Engineer: The target is a BLUF domain-containing protein from Methyloversatilis thermotolerans: MIPYQLIYTSTLAPHISPSCVVDIMLASRQKNPERGLTGLLLFDGRHFCQYLEGTRTNVVVMCGLIETDPRHSNFTVLHEGPLLGERLFADWSMAYAPTDGSVFSSFAGLTGPAAVDHLKSLQAALEIEA

The starting design is an 85-residue minibinder: KKKRREFIERVMEKVKERLKELYDRLQKYAEDHGIDVNESKILIKLIKFMRWVWKKLEKGELTEKEVLEKLDKFEEEMEEEIKSL

Computed backbone of the complex, before any changes:
């Protein structure tokens, strides 16, 4: 099976505490291995960017669940499609960015594979909870 | 069967809820006292603690009672850290 990839951004909903990321971490660690999902969730206290890879069905289903999650808004897919080559991530993890919004503004105008490349380039500079 | 997994998930839900409450208390304390805290560092510590507990439960190295005792101590340490700023 050719893996599928998807990267999106979104913003924490105005009345939702940033502590919801603890809920997201627990749910993702419970469910993503079962569904063969790997990737990275980036959070700065206000903004999300997540890259997911796996089977097309599982990525698309998870994307639909995420899109309708009321804990965030402004859900925007930057890229999705067949993953050409090997998976970029061995597991699923979470990373934190500075709260000044600079990392998320650096995604402005990026679409397609460039958005995925950008996230990978940021990974080395970010504090990742593996 | 899934009884061990269901046990771990039940305990982790309790831990999750208490960590969310802890986060709110720490933020309230910081706001009330004009303390500038790094929210990302707080959240990272909560996530690391939660992952540590999850791994210990998977290995059968902690009981629910021991998890709650560790959580109590972790909460005290986090509160002391914020108050020392």
């Amino acid at each position: 099976m050719i893996p599928y990839q998807l990267i999106y951004t979104s913003t924490l909903a105005p009345h939702i505490s940033p502590s919801c990321v603890v809920d997201i971490m627990l749910a993702s660690r419970q469910k993503n291995p079962e569904r063969g999902l790997t990737g990275l969730l980036l959070f700065d206290g206000r903004h999300f960017c997540q890259y997911l890879e796996g089977t097309r069905t599982n990525v698309v289903v998870m994307c639909g669940l995420i899109e309708t999650d009321p804990r965030h808004s402004n859900f925007t897919v930057l890229h999705e499609g067949p993953l050409l080559g090997e998976r970029l991530f061995a597991d699923w993890s979470m990373a934190y960015a500075p709260t000044d919004g600079s990392v998320f503004s650096s995604f402005a105008g990026l679409t397609g594979p460039a958005a995925v490349d950008h996230l990978k380039s940021l990974q080395a500079a970010l504090e990742i909870e593996a | 069967k899934k009884k061990r997994r269901e046990f771990i998930e039940r305990v982790m839900e309790k831990v999750k809820e208490r960590l969310k409450e802890l986060y709110d208390r720490l933020q309230k304390y910081a706001e009330d006292h004009g303390i500038d805290v790094n929210e990302s560092k707080i959240l990272i510590k909560l996530i690391k603690f939660m992952r540590w507990v999850w791994k210990k439960l998977e290995k059968g190295e902690l009981t629910e009672k021991e998890v709650l005792e560790k959580l109590d101590k972790f909460e005290e340490e986090m509160e002391e850290e914020i108050k020392s700023l």

Where do they meet?

Analyst: Two binder helices cover a helical stretch of the target, from Pro18 to Glu34, and reach a strand at Tyr96. The target offers nonpolar side chains such as Val22, Met25 and Leu26, alongside charged Asp23, Arg29 and Glu34. All structures and binding changes here are computational predictions, not measurements.

Engineer: The binder's Met12, in the first helix, rests against the target's Leu26. What does Met12Ile do?

Analyst: Predicted binding is about the same, so the starting design remains the running best. The candidate has no reliable modelled placement, leaving isoleucine's contacts unknown.

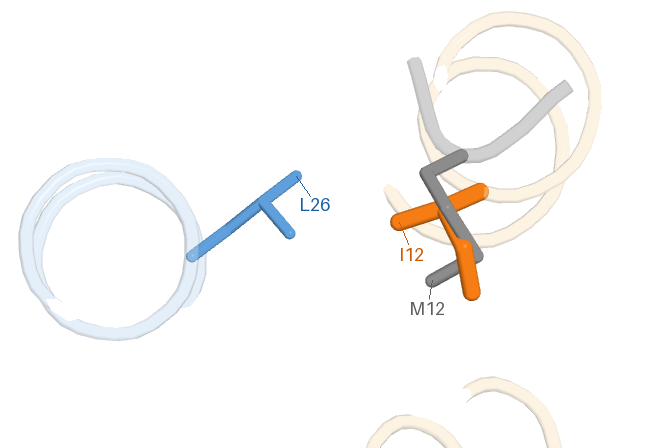
Met12Ile beside the target's Leu26, with the old side chain gray, the new one orange and target residues blue. Throughout, dashed lines are the polar contacts of just the one model drawn; the text goes by what most predictions agree on, which may be fewer bonds.

Engineer: In that helix, Arg5 forms a salt bridge with the target's Glu34, while Lys16 forms one with Asp23 and touches Leu26. What about Arg5Tyr/Lys16Glu?

Analyst: It is predicted to bind more weakly, and its position is uncertain. Removing both bridges and putting an acid near Asp23 could be costly, but the two substitutions can't be judged separately.

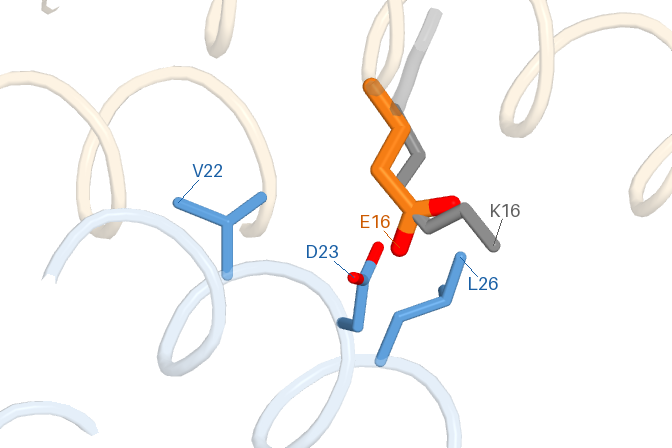
Lys16Glu with the target's Val22, Asp23 and Leu26.

Engineer: Ser40, in the binder's second helix, touches the target's Tyr96 and hydrogen-bonds to the backbone of Ala97. And Ser40Asp?

Analyst: That underperforms in silico, with no dependable geometry. Perhaps a charge is hard to accommodate against the aromatic ring, where it would lose contact with water.

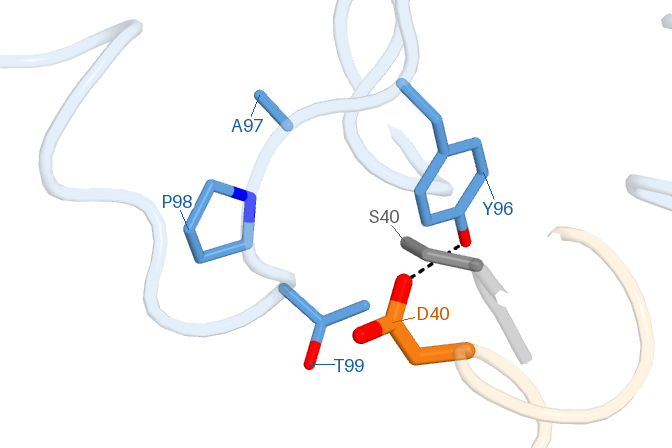
Ser40Asp with the target's Tyr96, Ala97, Pro98 and Thr99.

Engineer: Asp24Gln/Leu43Met changes both helices. The binder's Asp24 grazes the target's Ser17 and Ser19, and its Leu43 sits against Val21 and Tyr96.

Analyst: This candidate is predicted to bind more weakly and can't be placed with confidence. Flexible methionine may fit less well than branched leucine, though glutamine could also be responsible.

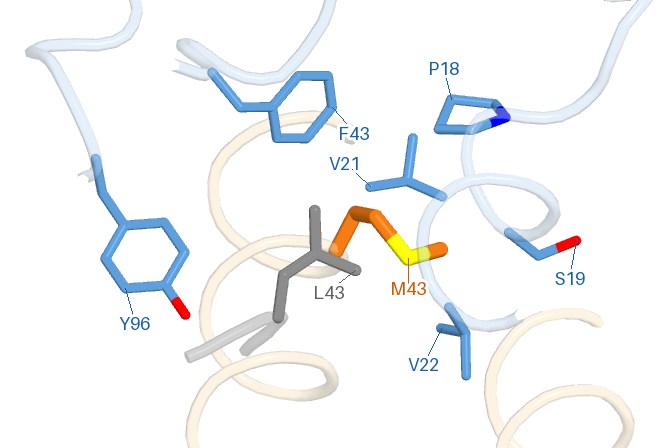
Leu43Met amid the target's Pro18, Ser19, Val21, Val22, Phe43 and Tyr96.

Engineer: How about Arg5Tyr/Lys48Tyr? Arg5 pairs with the target's Glu34, and the second helix's Lys48 lies against Glu129.

Analyst: It underperforms in silico, again without a trustworthy arrangement. Two positive charges near target acids disappear, which may explain it. Both candidates containing Arg5Tyr fall behind, but neither isolates it.

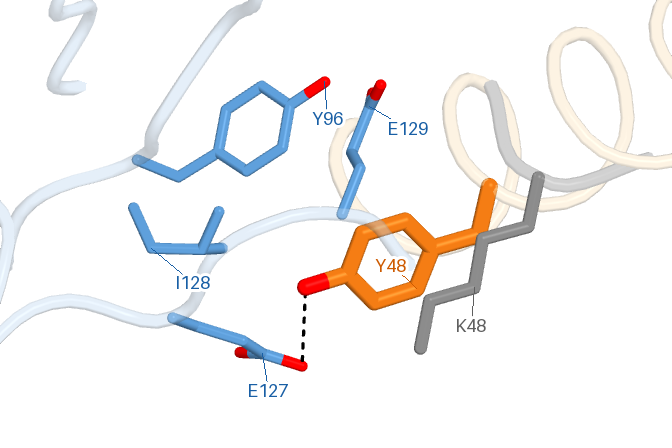
Lys48Tyr with the target's Tyr96, Glu127, Ile128 and Glu129.

Engineer: What does Asp24Thr do, at that light contact with the target's Ser17 and Ser19?

Analyst: Predicted binding hardly moves, and the running best stays. Threonine makes no lasting target contact. The binder's Arg51 picks up Glu129 while its Tyr23 loses Pro18. Position 24 seems peripheral.

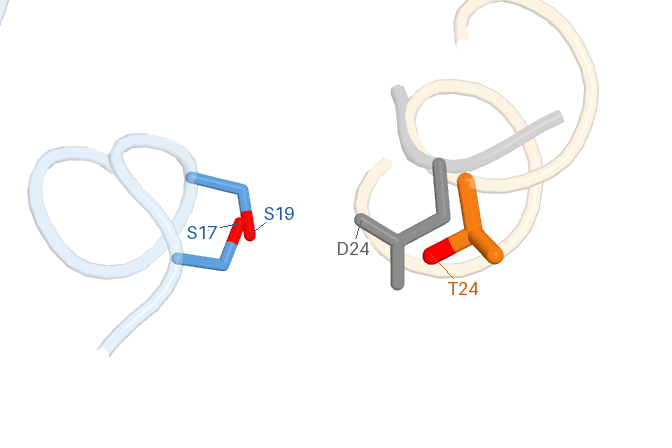
Asp24Thr near the target's Ser17 and Ser19.

Engineer: Lys16Ala replaces the lysine that touches the target's Leu26 and pairs with Asp23. How does it fare?

Analyst: It is predicted to bind more tightly and becomes the running best. Alanine only brushes Val22, Asp23 and Leu26, but contacts appear elsewhere: the binder's Glu9 with Gln30, Glu39 with Pro18, and Leu43 with Ser19. A small, helix-favoring residue may let the binder settle better, while its Lys20 still pairs with Asp23.

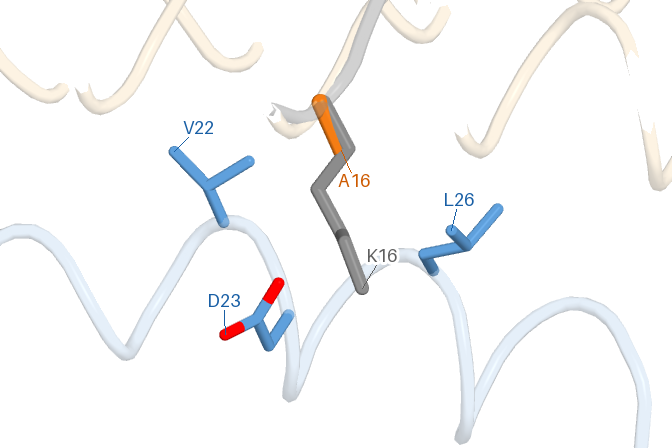
Lys16Ala facing the target's Val22, Asp23 and Leu26.

Engineer: Next is Met12Phe/Glu39Trp. Met12 touches the target's Leu26, and Glu39, in a binder loop, touches Pro18.

Analyst: The pair underperforms in silico, and how it sits is unresolved. Either large ring might crowd the interface, but I can't say which, if either, does.

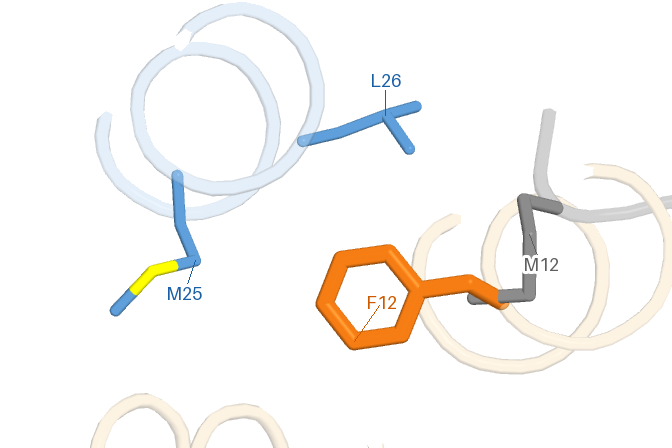
Met12Phe with the target's Met25 and Leu26.

Engineer: Lys55, in the second helix, just reaches the target's Arg29. What happens with Lys55Asp?

Analyst: It outperforms the running best in silico and takes its place. Aspartate forms a salt bridge with Arg29, so turning repulsion into attraction is the likely reason. The binder's Arg5 also packs against Glu34, although Met12 loses Leu26.

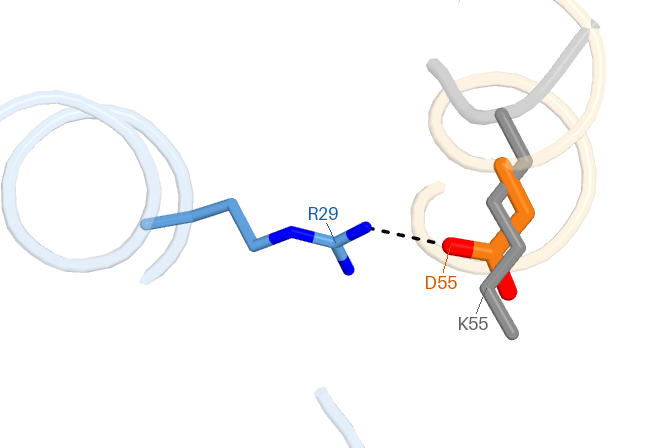
Lys55Asp opposite the target's Arg29.

Engineer: The first helix's Lys20 lies against the target's Val22 and forms a salt bridge with Asp23. And Lys20Met?

Analyst: That is predicted to bind much more weakly. Methionine touches Ser19, Val22 and Asp23 but cannot pair with the acid, and a bridge from the binder's Glu58 to Arg29 also goes. With Lys16 already replaced, Asp23 probably lacks a positive partner.

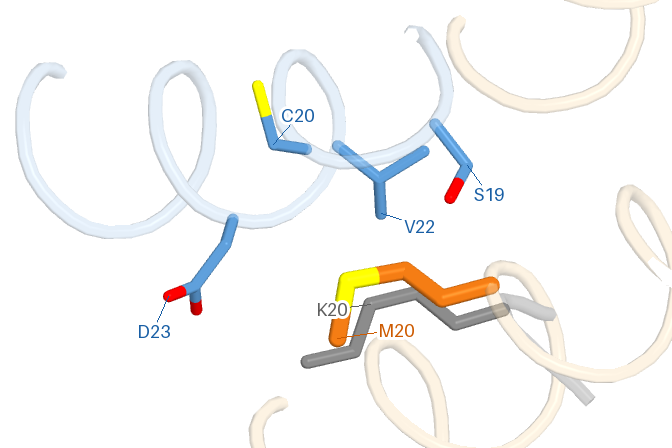
Lys20Met with the target's Ser19, Cys20, Val22 and Asp23.

Engineer: Val11Ile/Lys20Met combines that substitution with one at a first-helix valine that has no consistent target contact. What then?

Analyst: It underperforms by a wide margin in silico. Ile11 stays off the interface, and Met20 touches Val22 and Asp23 without a salt bridge. The binder's Arg51 gains a hydrogen bond to Glu129's backbone, evidently too little to compensate. Lys20Met alone does similar damage, making it the likely cause.

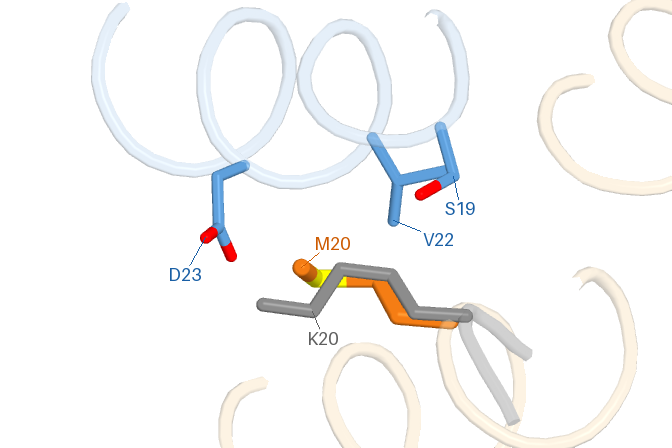
Lys20Met with the target's Ser19, Val22 and Asp23.

Engineer: Glu13, also in the first helix, skims the target's Leu26. Does Glu13Gln matter?

Analyst: The prediction is essentially level, so it isn't kept. Glutamine skims Leu26 too, and the binder's Arg5 packs less against Glu34. The charge at 13 appears unimportant.

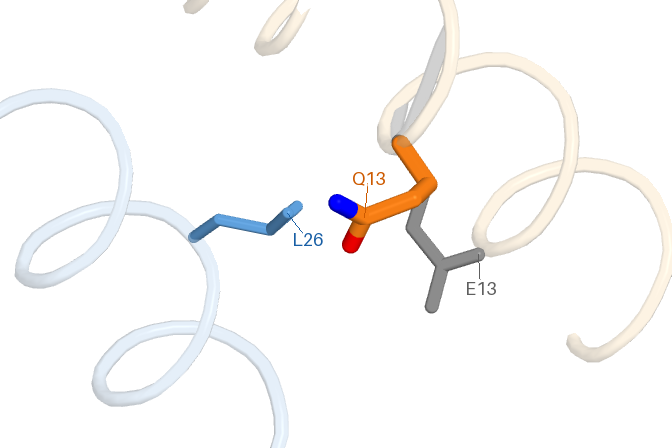
Glu13Gln beside the target's Leu26.

Engineer: What about Ile44Leu/Lys48Thr in the second helix? Ile44 rests on the target's Tyr96, while Lys48 now pairs with Glu127 and touches Glu129.

Analyst: It performs about equally in silico and isn't carried forward. Leucine keeps the Tyr96 contact, threonine has no regular partner, and the binder's Arg5 loses its packing against Glu34. The Glu127 bridge looks dispensable, unless leucine offsets its loss.

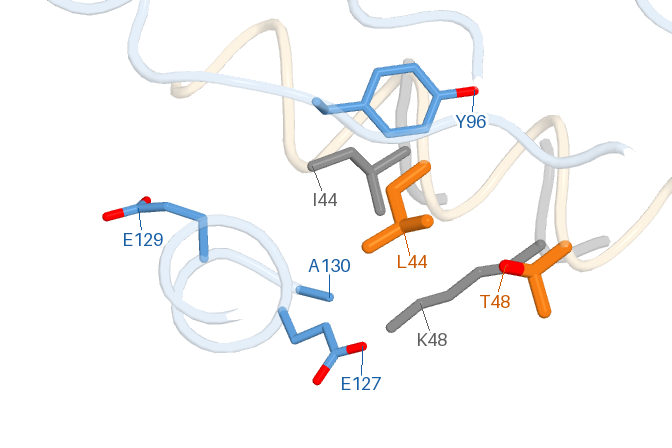
Ile44Leu/Lys48Thr with the target's Tyr96, Glu127, Glu129 and Ala130.

Engineer: In the present running best, Asp24 grazes only the target's Ser17. How does Asp24Thr do here?

Analyst: Predicted binding is again about unchanged, so aspartate stays. Threonine holds no target contact, as expected at the edge of a site.

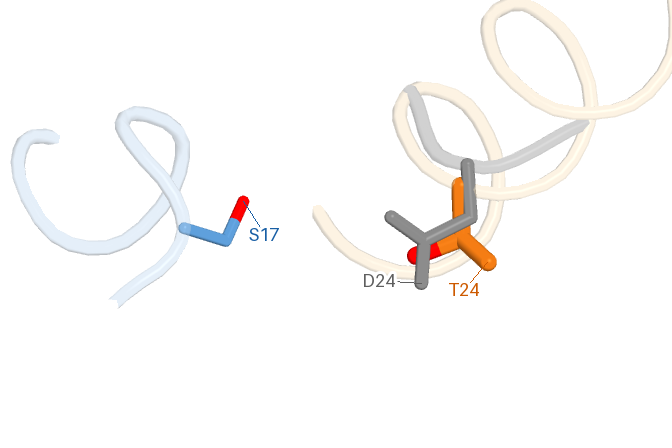
Asp24Thr near the target's Ser17.

Engineer: The binder's Ser40 now makes only faint contact with the target's Tyr96, Ala97 and Thr99. What does Ser40Leu give?

Analyst: A candidate that is predicted to bind more tightly, and a new running best. Leucine nestles against the target's Phe43, Asp44, Tyr96 and Thr99, while the binder gives up packing from Arg5 to Glu34 and Ile47 to Glu129. Leucine probably fills a partly aromatic hollow that serine leaves open, which would also explain why charged aspartate suits it poorly.

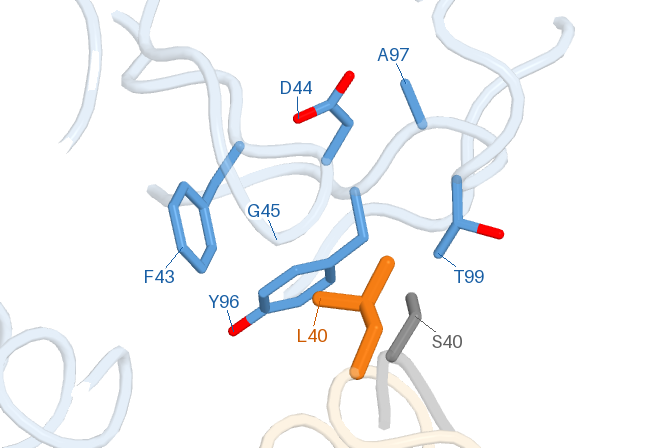
Ser40Leu amid the target's Phe43, Asp44, Gly45, Tyr96, Ala97 and Thr99.

Engineer: Glu13 now sits more fully against the target's Leu26. Does that change the answer for Glu13Gln?

Analyst: No, the two are comparable in silico, and glutamate stays. Glutamine touches Leu26 only lightly, suggesting that this contact contributes little.

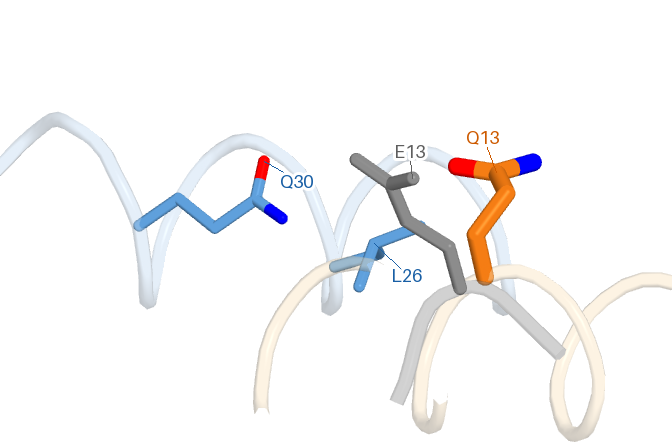
Glu13Gln with the target's Leu26 and Gln30.

Engineer: And Glu9Phe/Trp52Lys? Glu9, in the first helix, touches the target's Gln30 and lies near the like-charged Glu34. Trp52, in the second, has no persistent target contact.

Analyst: This outperforms the running best in silico, and both substitutions are kept. Phenylalanine lies against Leu26 and Gln30, the binder's Arg5 gains a hydrogen bond to Gln30's backbone, and Lys52 stays off the interface. Covering Leu26 and removing a repulsive charge plausibly help, but neither substitution appears alone, so the credit can't be divided.

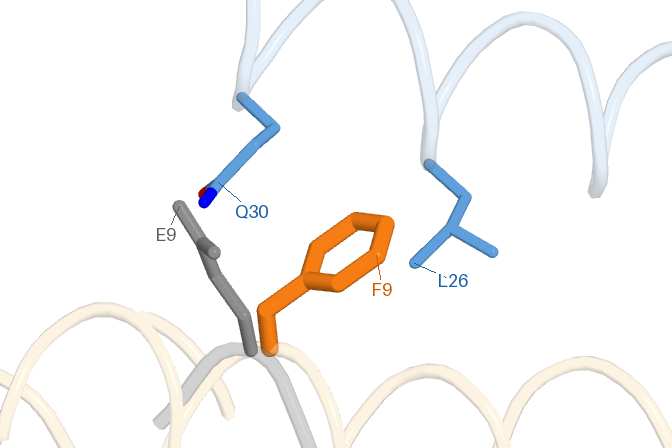
Glu9Phe against the target's Leu26 and Gln30.

Engineer: Which design comes out best overall?

Analyst: That one, carrying Glu9Phe/Lys16Ala/Ser40Leu/Trp52Lys/Lys55Asp. It is predicted to bind much more tightly than the start, with a confidently modelled interface. Its sequence is: KKKRREFIFRVMEKVAERLKELYDRLQKYAEDHGIDVNELKILIKLIKFMRKVWDKLEKGELTEKEVLEKLDKFEEEMEEEIKSL

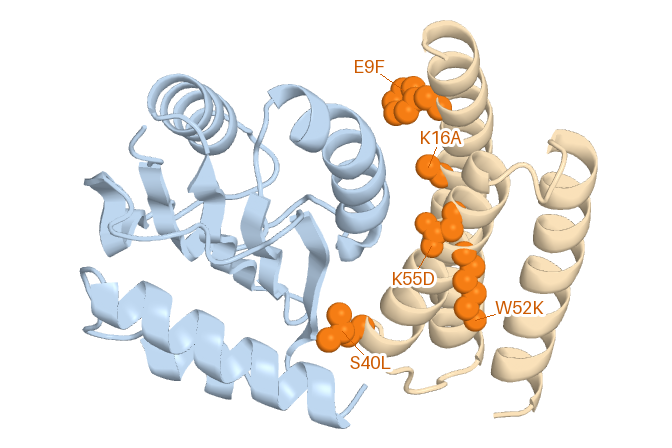
The whole final complex, with the target pale blue, the binder pale orange and side chains that differ from the start as orange spheres.

Engineer: So what does this target want from a binder?

Analyst: The predictions favor broad nonpolar coverage with well-placed charges around it. The binder's Ile47, Met50 and Trp54 together cover the target's Val22, Met25 and Leu26, and Phe9 adds a ring at Leu26. The binder's Tyr23 and Leu43 meet Pro18 and Ser19, while its Leu40 and Ile44 meet Tyr96. Several of these are never varied, so their roles rest on modelled contacts alone.

For charges, the predictions favor lysine at binder position 20 for the target's Asp23, and acids at 55 and 58 for Arg29, with Arg5 retained opposite Glu34. Small alanine suits binder position 16, and 13 and 24 tolerate the polar replacements tried. They argue against methionine in place of Lys20, an acid at 40, and a positive charge at 55 facing the target's Arg29.